The target was a VOC domain-containing protein from an unclassified Candidatus Epulonipiscium, and the sequence used may be just one domain of it. Its binding site combined strands bearing aromatic side chains with loops offering polar groups, charges and accessible backbone. The binder was a nanobody (VHH) of 123 residues.

Target sequence: MLDHINLVVPNLEEAEKFYVGVLGFTISGDFMTPNNVRYLFVTKDGVTYEMVENKDLKVAKVGHIAIRSTDIESDYKELEAKGAKMQGPIGQADFIFNGVRFFFIEAPNGESVEYIQLL

Starting nanobody: QVQLQESGGGLVQAGDSLRLSCAASGRTDSINAMGWFRQAPGKEREFVAASDGKTYYADSVKGRFTISRNNAKNTVYLQMNSLKPEDTAVYYCVAAINFNIYFEFYRSFYDYWGQGTQVTVSS

Predicted starting complex, target first:
């Protein structure tokens, strides 16, 4: 099941105005890391964008897709056993929602794929 | 908009030390972390070290490698001591705009990459 699409945008305020005000998305999360990076989640009809700002971009890009996991340790072991290119170990963050666990893989064509478990 | 230029790579013997440098140019005011990845022949790029003011290291290099920054603010260094043949790799300087301290190991979260500098450690 798709959890979210990470969208990296040059201007997060303008993206918020557009997705919420023009496209009718609802803010489903708005979080700040301890080092002041904003993570804005907008949702409509089961589609969630996780938006972060990069002022150096000229055009927005997809940073990664995230697949929802219900047993992230089992998913990690299964993907590793299948030879997926793991980017690193399972991580945990407590600044988003009630906490999340996650890991990232690199697909054969170079795109980044996240597995994320909501706590 | 950010260019990263590594220097200091080369051929050394096991047990030697080597210091890598990386200078950032362009729009550097938005960079909040710099660091290093490496890629050995036939292997994936792997995290080595990063700094956002605090320092972060891969387990394989802790105690041997030290990341530091120049007072000029746009240069990061990697001091590599007690080098081993398994440290042989291309070393890439990296920089992140939106460094998230929970994602330091994941190569996809570094926005800028240098061309790499070869480090070869002979036995």
């Amino acid at each position: 099941m798709l959890d979210h699409i990470n969208l990296v945008v040059p201007n997060l305020e303008e993206a918020e105005k557009f997705y919420v005000g023009v496209l009718g998305f609802t803010i489903s999360g708005d979080f700040m890391t301890p080092n002041n990076v904003r993570y804005l989640f907008v949702t409509k009809d089961g589609v969630t964008y996780e938006m972060v700002e990069n002022k150096d971009l000229k055009v927005a890009k997809v940073g990664h897709i995230a697949i929802r996991s219900t047993d992230i340790e089992s998913d990690y072991k299964e993907l590793e056993a299948k030879g997926a290119k793991m980017q690193g170990p399972i991580g945990q963050a407590d600044f988003i929602f009630n906490g999340v666990r996650f890991f990232f893989i690199e697909a054969p064509n170079g795109e980044s794929v996240e597995y994320i478990q909501l706590l | 908009q950010v260019q990263l230029q590594e220097s200091g790579g080369g051929l050394v013997q096991a047990g030697d030390s080597l210091r890598l440098s990386c200078a950032a140019s362009g729009r550097t005011d938005s960079i909040n972390a710099m660091g290093w990845f490496r890629q050995a022949p036939g292997k994936e790029r792997e995290f080595v070290a990063a700094s956002d003011g605090k320092t972060y290291y891969a387990d394989s290099v802790k105690g041997r490698f030290t990341i530091s920054r120049n007072n000029a603010k746009n240069t990061v260094y990697l001091q590599m001591n007690s080098l081993k043949p398994e440290d042989t790799a291309v070393y890439y300087c990296v920089a992140a705009i939106n460094f998230n301290i929970y994602f330091e190991f994941y190569r996809s979260f570094y926005d800028y990459w240098g061309q790499g500098t070869q480090v070869t450690v002979s036995s």

Nothing here was measured in an experiment; all structures and effects on binding were computed predictions. Residue numbers run sequentially along each chain and follow no antibody scheme.

At the start, the nanobody made most of its contacts through CDR3, its third binding loop, which reached from the target's Asn35 and Asn54 to its Gln87 and Phe104. CDR1 met target Asp56, and the framework touched target Lys85. Each mutant was built from the best design so far and compared with it.

The first mutant combined tyrosine 102 to leucine, phenylalanine 105 to histidine and arginine 107 to alanine, all in CDR3. Predicted affinity fell, and the changes were dropped. Leu102 still lay against target Ala93 and Phe95 but no longer reached Pro34, while His105 preserved the contact with target Pro89. Ala107 only grazed target Gln87, whereas the arginine had rested against it, bonded to it through the backbone and formed a salt bridge with target Glu106. Binder Ser108 also lost its hydrogen bonds, although binder Asn100 gained contact with target Thr33. The loss of polar bonds was a plausible cause, but no single change could be blamed.

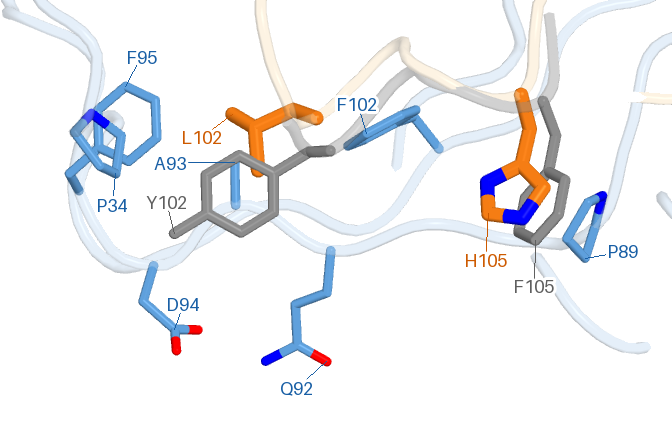
Tyrosine 102 to leucine and phenylalanine 105 to histidine near target Pro34, Pro89, Ala93 and Phe95, with old side chains in gray, new ones in orange and target residues in blue. These views use one predicted model apiece and draw its polar contacts as dashes; only those that persist from model to model count as bonds in the text.

Changing tyrosine 106 to proline was strongly disfavored by the calculation. This CDR3 tyrosine had nestled among target Gln87, Gly88, Phe102, Phe103 and Phe104, and had hydrogen-bonded to the backbone of target Pro89 and Gly91. With proline, the nanobody could not be placed reliably. Proline has neither an aromatic ring nor a hydroxyl, and it restricts the backbone, so either lost contacts or a distorted loop could have been responsible.

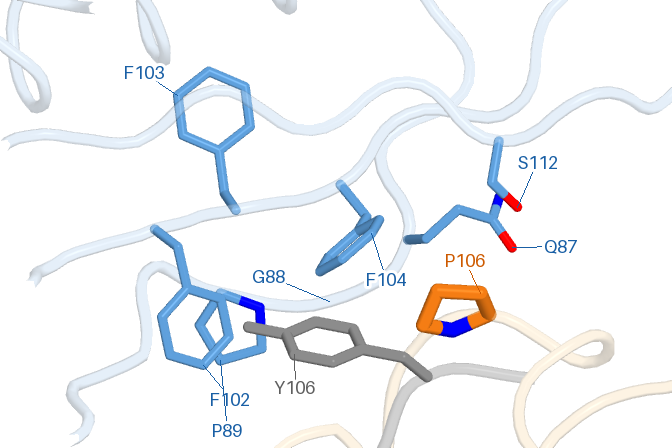
Tyrosine 106 to proline beside target Gln87, Pro89, Phe102 and Phe104.

The next mutant took tyrosine 106 to alanine, and computed binding again went down sharply. No dependable bound structure emerged. Alanine removes the ring and hydroxyl without imposing proline's constraint, which suggested that the tyrosine side chain itself mattered. Tyrosine suits a spot where hydrophobic surface lies beside open backbone groups, because it can engage both.

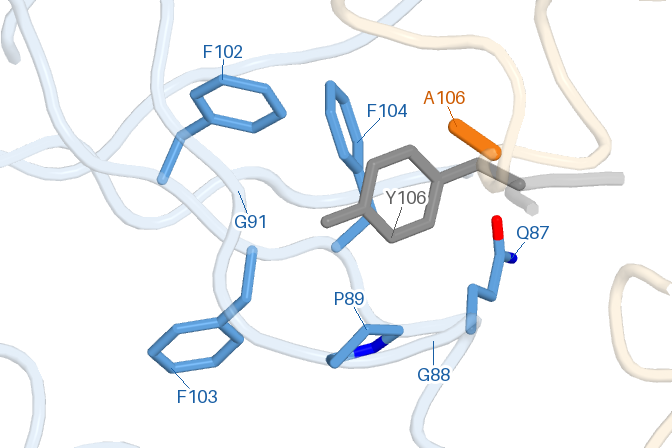
Tyrosine 106 to alanine among target Gly88, Pro89, Gly91 and Phe102 to Phe104.

With serine 108 to asparagine, also in CDR3, the nanobody was less likely to bind, by the model. The serine had hydrogen-bonded to target Gln87 and Ser112, with its backbone also bonding to Gln87; the asparagine merely leaned on Ser112. Next door, binder Arg107 traded its backbone bond to target Gln87 for a side-chain one and stopped packing against target Glu106. Binder Asn100 lost its bond to target Tyr39. Both serine and asparagine are polar, so the larger amide probably failed to fit the geometry of this network.

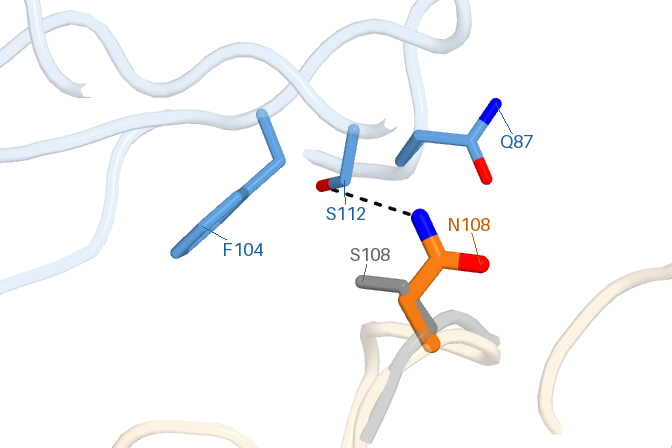
Serine 108 to asparagine with target Gln87, Phe104 and Ser112.

Isoleucine 97 to valine, at the start of CDR3, raised predicted affinity, and this mutant became the best design so far. Both side chains rested against target Asn54, so the contacts did not explain the gain. Valine retains isoleucine's branching next to the backbone with one carbon fewer, and it may have fitted the base of the loop more comfortably.

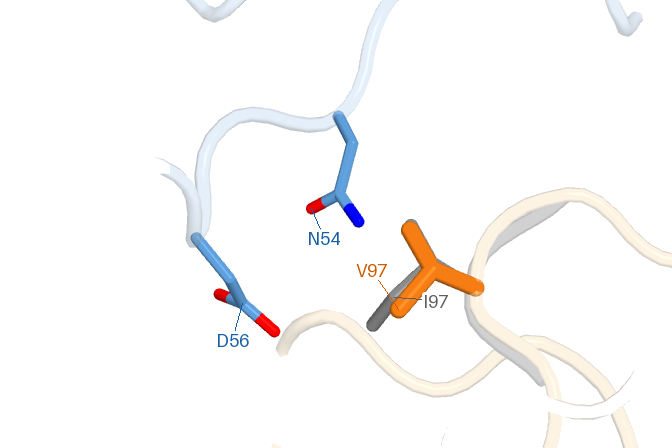
Isoleucine 97 to valine near target Asn54 and Asp56.

On the Val97 design, phenylalanine 99 to leucine was far inferior by the score. This CDR3 residue had hydrogen-bonded to target Asn35 through its backbone, and the mutant gave no trustworthy complex. Leucine has the same backbone groups, so that contact could not account for the result. The ring may have helped support the loop in this particular sequence.

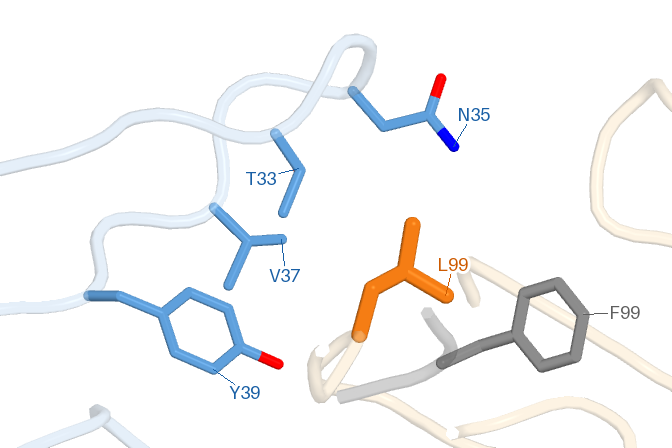
Phenylalanine 99 to leucine near target Thr33, Asn35, Val37 and Tyr39.

A change of tyrosine 112 to serine made predicted affinity fall steeply. From the far end of CDR3, the tyrosine had formed a hydrogen bond with target Asp56; with serine, the binding arrangement was uncertain. Serine also carries a hydroxyl, but on a much shorter side chain that probably could neither span the gap nor fill the space left by the ring.

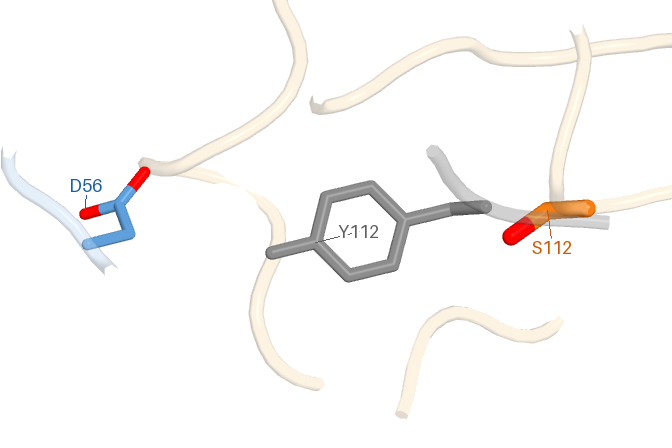
Tyrosine 112 to serine with target Asp56.

In CDR2, aspartate 52 to phenylalanine was disfavored by the calculation. The aspartate had only brushed target Asn35, whereas the new ring lay against it. More contact was therefore no guarantee of a better design. A hydrophobic ring may have been a poor partner for the target's polar amide.

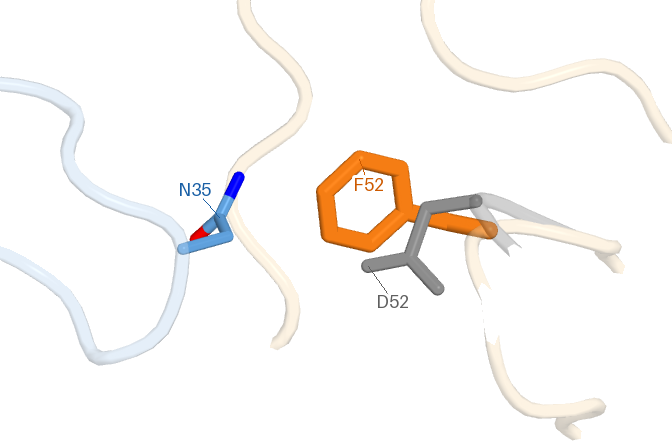
Aspartate 52 to phenylalanine beside target Asn35.

Tyrosine 102 to lysine left the nanobody much less likely to bind, by the model. In the best design so far, this tyrosine covered target Ala93 and Phe95 and hydrogen-bonded to Asp94. Lysine could in principle pair with that aspartate, yet no convincing placement was found. A flexible, charged chain probably made a poor cover for the nonpolar residues on either side.

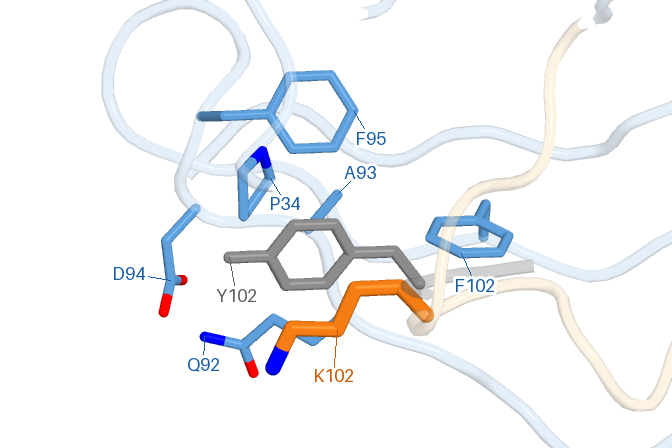
Tyrosine 102 to lysine near target Ala93, Asp94 and Phe95.

At the same position, tyrosine 102 to proline left computed binding about level, and it was not adopted. Proline kept the contact with target Ala93 and exchanged those with Asp94 and Phe95 for the target's Gln92 and Phe102. Binder Phe103 shifted from target Tyr39 and Phe104 onto Phe95, and binder Asp52 gained a hydrogen bond to target Asn35. Set beside the lysine result, this suggested that position 102 could do without an aromatic ring if an uncharged residue still fitted snugly.

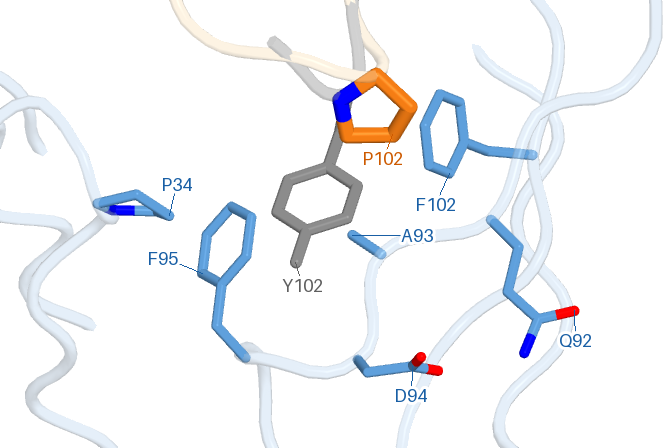
Tyrosine 102 to proline with target Gln92, Ala93, Phe95 and Phe102.

Serine 30 to threonine, in CDR1, made little difference to predicted affinity, so the serine stayed. Threonine preserved the hydrogen bond to target Asp56 and added some packing against it, while binder Tyr106 lost a bond to the backbone of target Phe102 that was present in the Val97 design. The shared hydroxyl probably explained why either residue served.

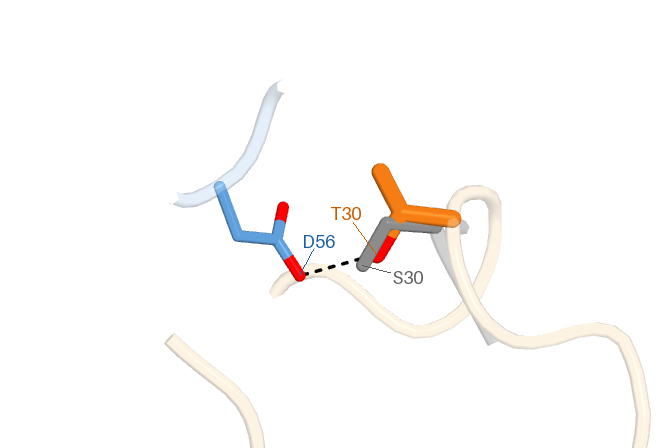
Serine 30 to threonine beside target Asp56.

Another mutant joined phenylalanine 99 to leucine with phenylalanine 103 to methionine and arginine 107 to phenylalanine. It was far inferior by the score. Beforehand, binder Phe99 had bonded to target Asn35, binder Phe103 had sat against target Tyr39, Phe102 and Phe104, and binder Arg107 had engaged target Gln87 and Glu106. The new complex was too uncertain for its contacts to be read. Leu99 had already done comparable harm alone, so the result said little about the other two changes.

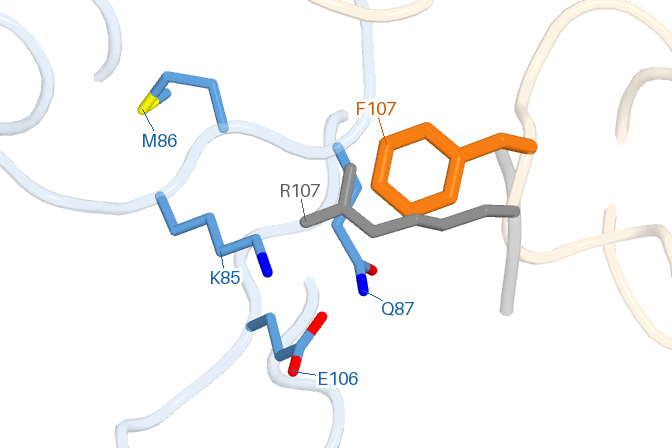
Arginine 107 to phenylalanine near target Lys85, Met86, Gln87 and Glu106.

Asparagine 100 to arginine, tyrosine 106 to phenylalanine and tyrosine 112 to histidine together sent computed binding far down. Each original CDR3 side chain had made hydrogen bonds to the target: Asn100 to Tyr39, Tyr106 to the backbone and Tyr112 to Asp56. The mutant had no well-defined position on the site. Crowding by arginine, the missing hydroxyl at 106 and histidine's shorter reach were all possible causes that could not be separated.

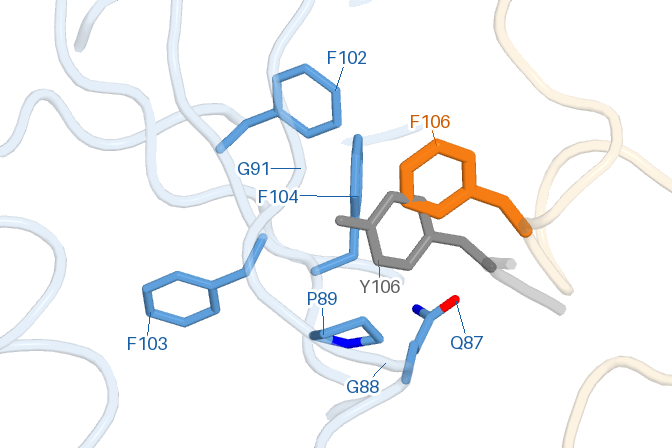
Tyrosine 106 to phenylalanine, with the mutant overlaid on the earlier design's pose, near target Pro89, Gly91, Phe102 and Phe104.

The combination of asparagine 32 to tyrosine, asparagine 100 to glutamine and arginine 107 to glutamate was heavily disfavored by the calculation. In CDR1, Asn32 had only skimmed target Asn35 and Val37, while binder Asn100 had fitted against target Thr33 and Phe95 as it bonded to Tyr39. No reliable structure showed what replaced these contacts. The larger residues may have lacked room, and Glu107 may have repelled target Glu106, the arginine's former salt-bridge partner.

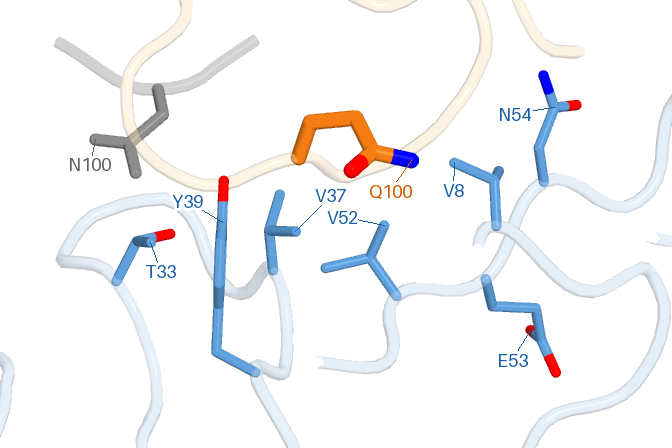
Asparagine 100 to glutamine, with the mutant overlaid on the earlier design's pose, near target Thr33, Val37 and Tyr39.

When the change was valine 97 to leucine, predicted affinity fell, and valine was retained. Leucine lay against target Asp56 instead of Asn54, and binder Arg27 gained a salt bridge to Asp56, which evidently did not compensate. Valine had now outperformed both isoleucine and leucine, consistent with a preference for the smaller side chain here.

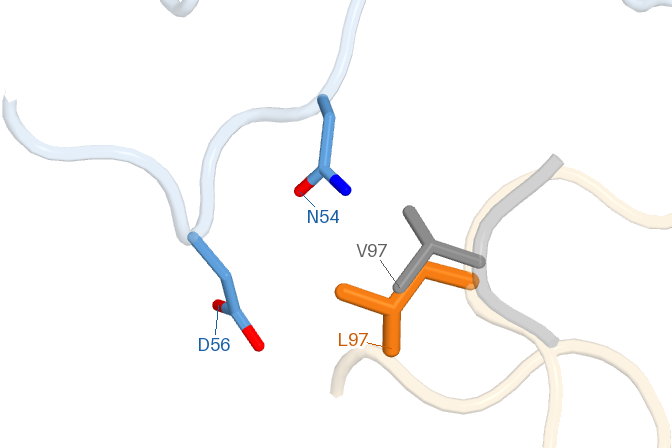
Valine 97 to leucine near target Asn54 and Asp56.

A mutant carrying phenylalanine 103 to methionine, glutamate 104 to lysine and arginine 107 to phenylalanine was superior by the score, and all three CDR3 changes entered the best design so far. Flexible, hydrophobic Met103 stayed against target Phe102 and Phe104 but let go of Tyr39. Phe107 kept the backbone bond and packing with target Gln87, and it lay against target Glu106 in place of the salt bridge. Binder position 104 had no lasting contact with the target before or after. These contacts did not clearly explain the gain, though they showed that the salt bridge was dispensable in this combination.

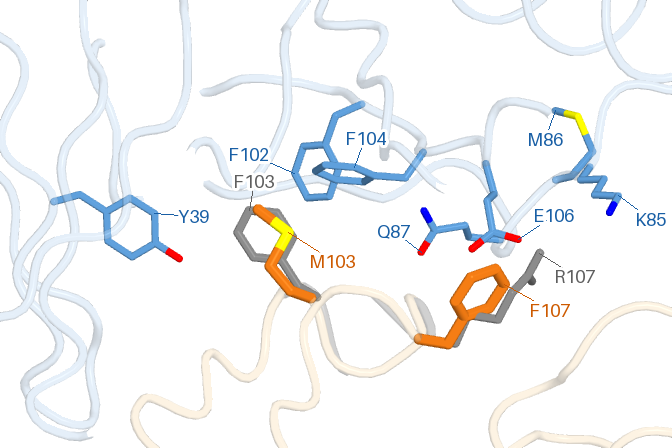
Arginine 107 to phenylalanine and phenylalanine 103 to methionine with target Tyr39, Gln87, Phe102, Phe104 and Glu106.

On this design, phenylalanine 99 to leucine was tried again. Computed binding went up, and the change was kept. Leu99 maintained the backbone bond to target Asn35, binder Ile101 gained both a backbone bond and packing with that same residue, and binder Val97 now reached target Asp56. The smaller side chain may have let the loop settle closer.

The same change had been very damaging earlier, so its effect depended on its neighbours. Indeed, the rejected mutant with Leu99, Met103 and Phe107 differed from this one only in having glutamate instead of lysine at 104. That comparison made Lys104 decisive in this setting, despite its lack of a steady contact. It may have altered the loop's preferred shape or improved the charge match with a target that is acidic overall.

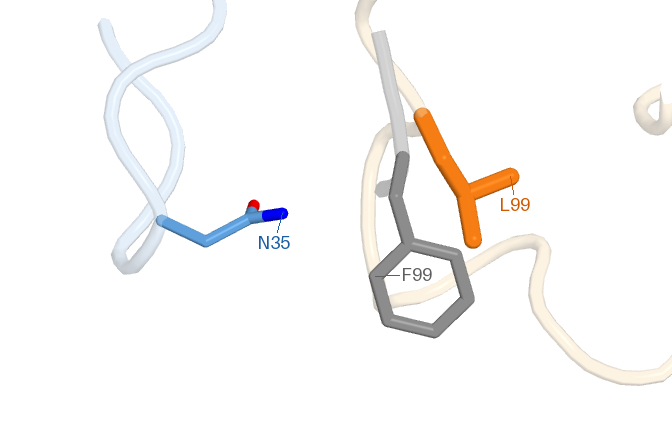
Phenylalanine 99 to leucine beside target Asn35.

Aspartate 52 to leucine, leucine 99 to phenylalanine and tyrosine 106 to serine, made together, left the nanobody far less likely to bind, by the model, and were discarded. It docked in a different way, with Phe99 against target Gln87 and Phe104 rather than bonded to Asn35. Leu52 lost the aspartate's hydrogen bond to target Asn35, and Ser106 held none of the tyrosine's contacts. Losing Tyr106 was a likely contributor, given the single changes there, but this mutant did not isolate it.

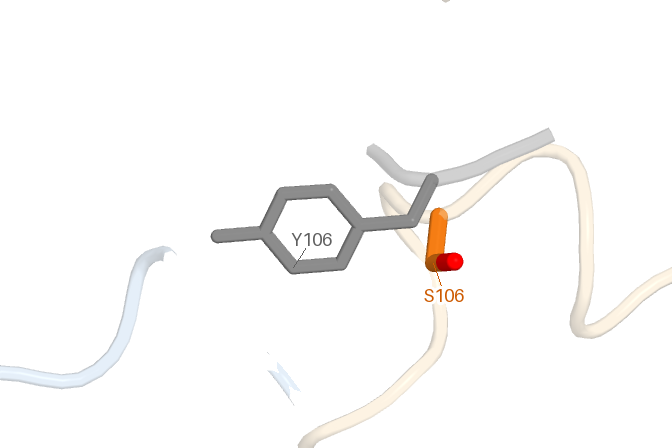
Tyrosine 106 to serine, with the old binder overlaid on the new pose and no target residue near enough to be drawn.

The best design overall carried isoleucine 97 to valine, phenylalanine 99 to leucine, phenylalanine 103 to methionine, glutamate 104 to lysine and arginine 107 to phenylalanine. It was far superior to the starting nanobody by the score, and its interface was predicted with confidence.

Final nanobody: QVQLQESGGGLVQAGDSLRLSCAASGRTDSINAMGWFRQAPGKEREFVAASDGKTYYADSVKGRFTISRNNAKNTVYLQMNSLKPEDTAVYYCVAAVNLNIYMKFYFSFYDYWGQGTQVTVSS

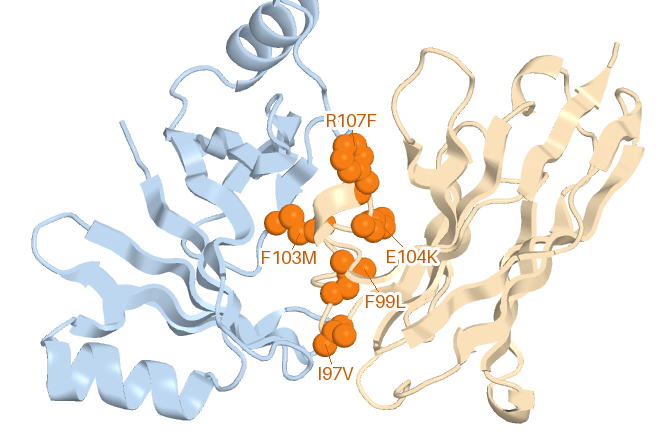
The whole final complex, with the target in pale blue, the nanobody in pale orange and the side chains that differ from the start as orange spheres.

Against this target, the predictions favored an interface carried by CDR3 and anchored by tyrosine at 106, with its ring among the target's Phe102 to Phe104 and hydrogen bonds to the nearby backbone. They favored a small serine at 108 for target Gln87 and Ser112, a long-reaching tyrosine at 112 for target Asp56, and a compact valine at 97 against target Asn54. Binder position 102 accepted tyrosine or proline near target Ala93, and position 30 accepted serine or threonine. Binder Asp52 and Asn100 supplied polar partners for target Asn35 and Tyr39, although Asn100 was never changed alone. Hydrophobic Met103 and Phe107 were favored as a set with Lys104, and Leu99 only once that whole set was present.

The changes to avoid, by these predictions, were stripping the ring from binder position 106 or 112, enlarging 97 or 108, putting lysine at 102 or phenylalanine at 52, and introducing Leu99 while the binder still carried Glu104.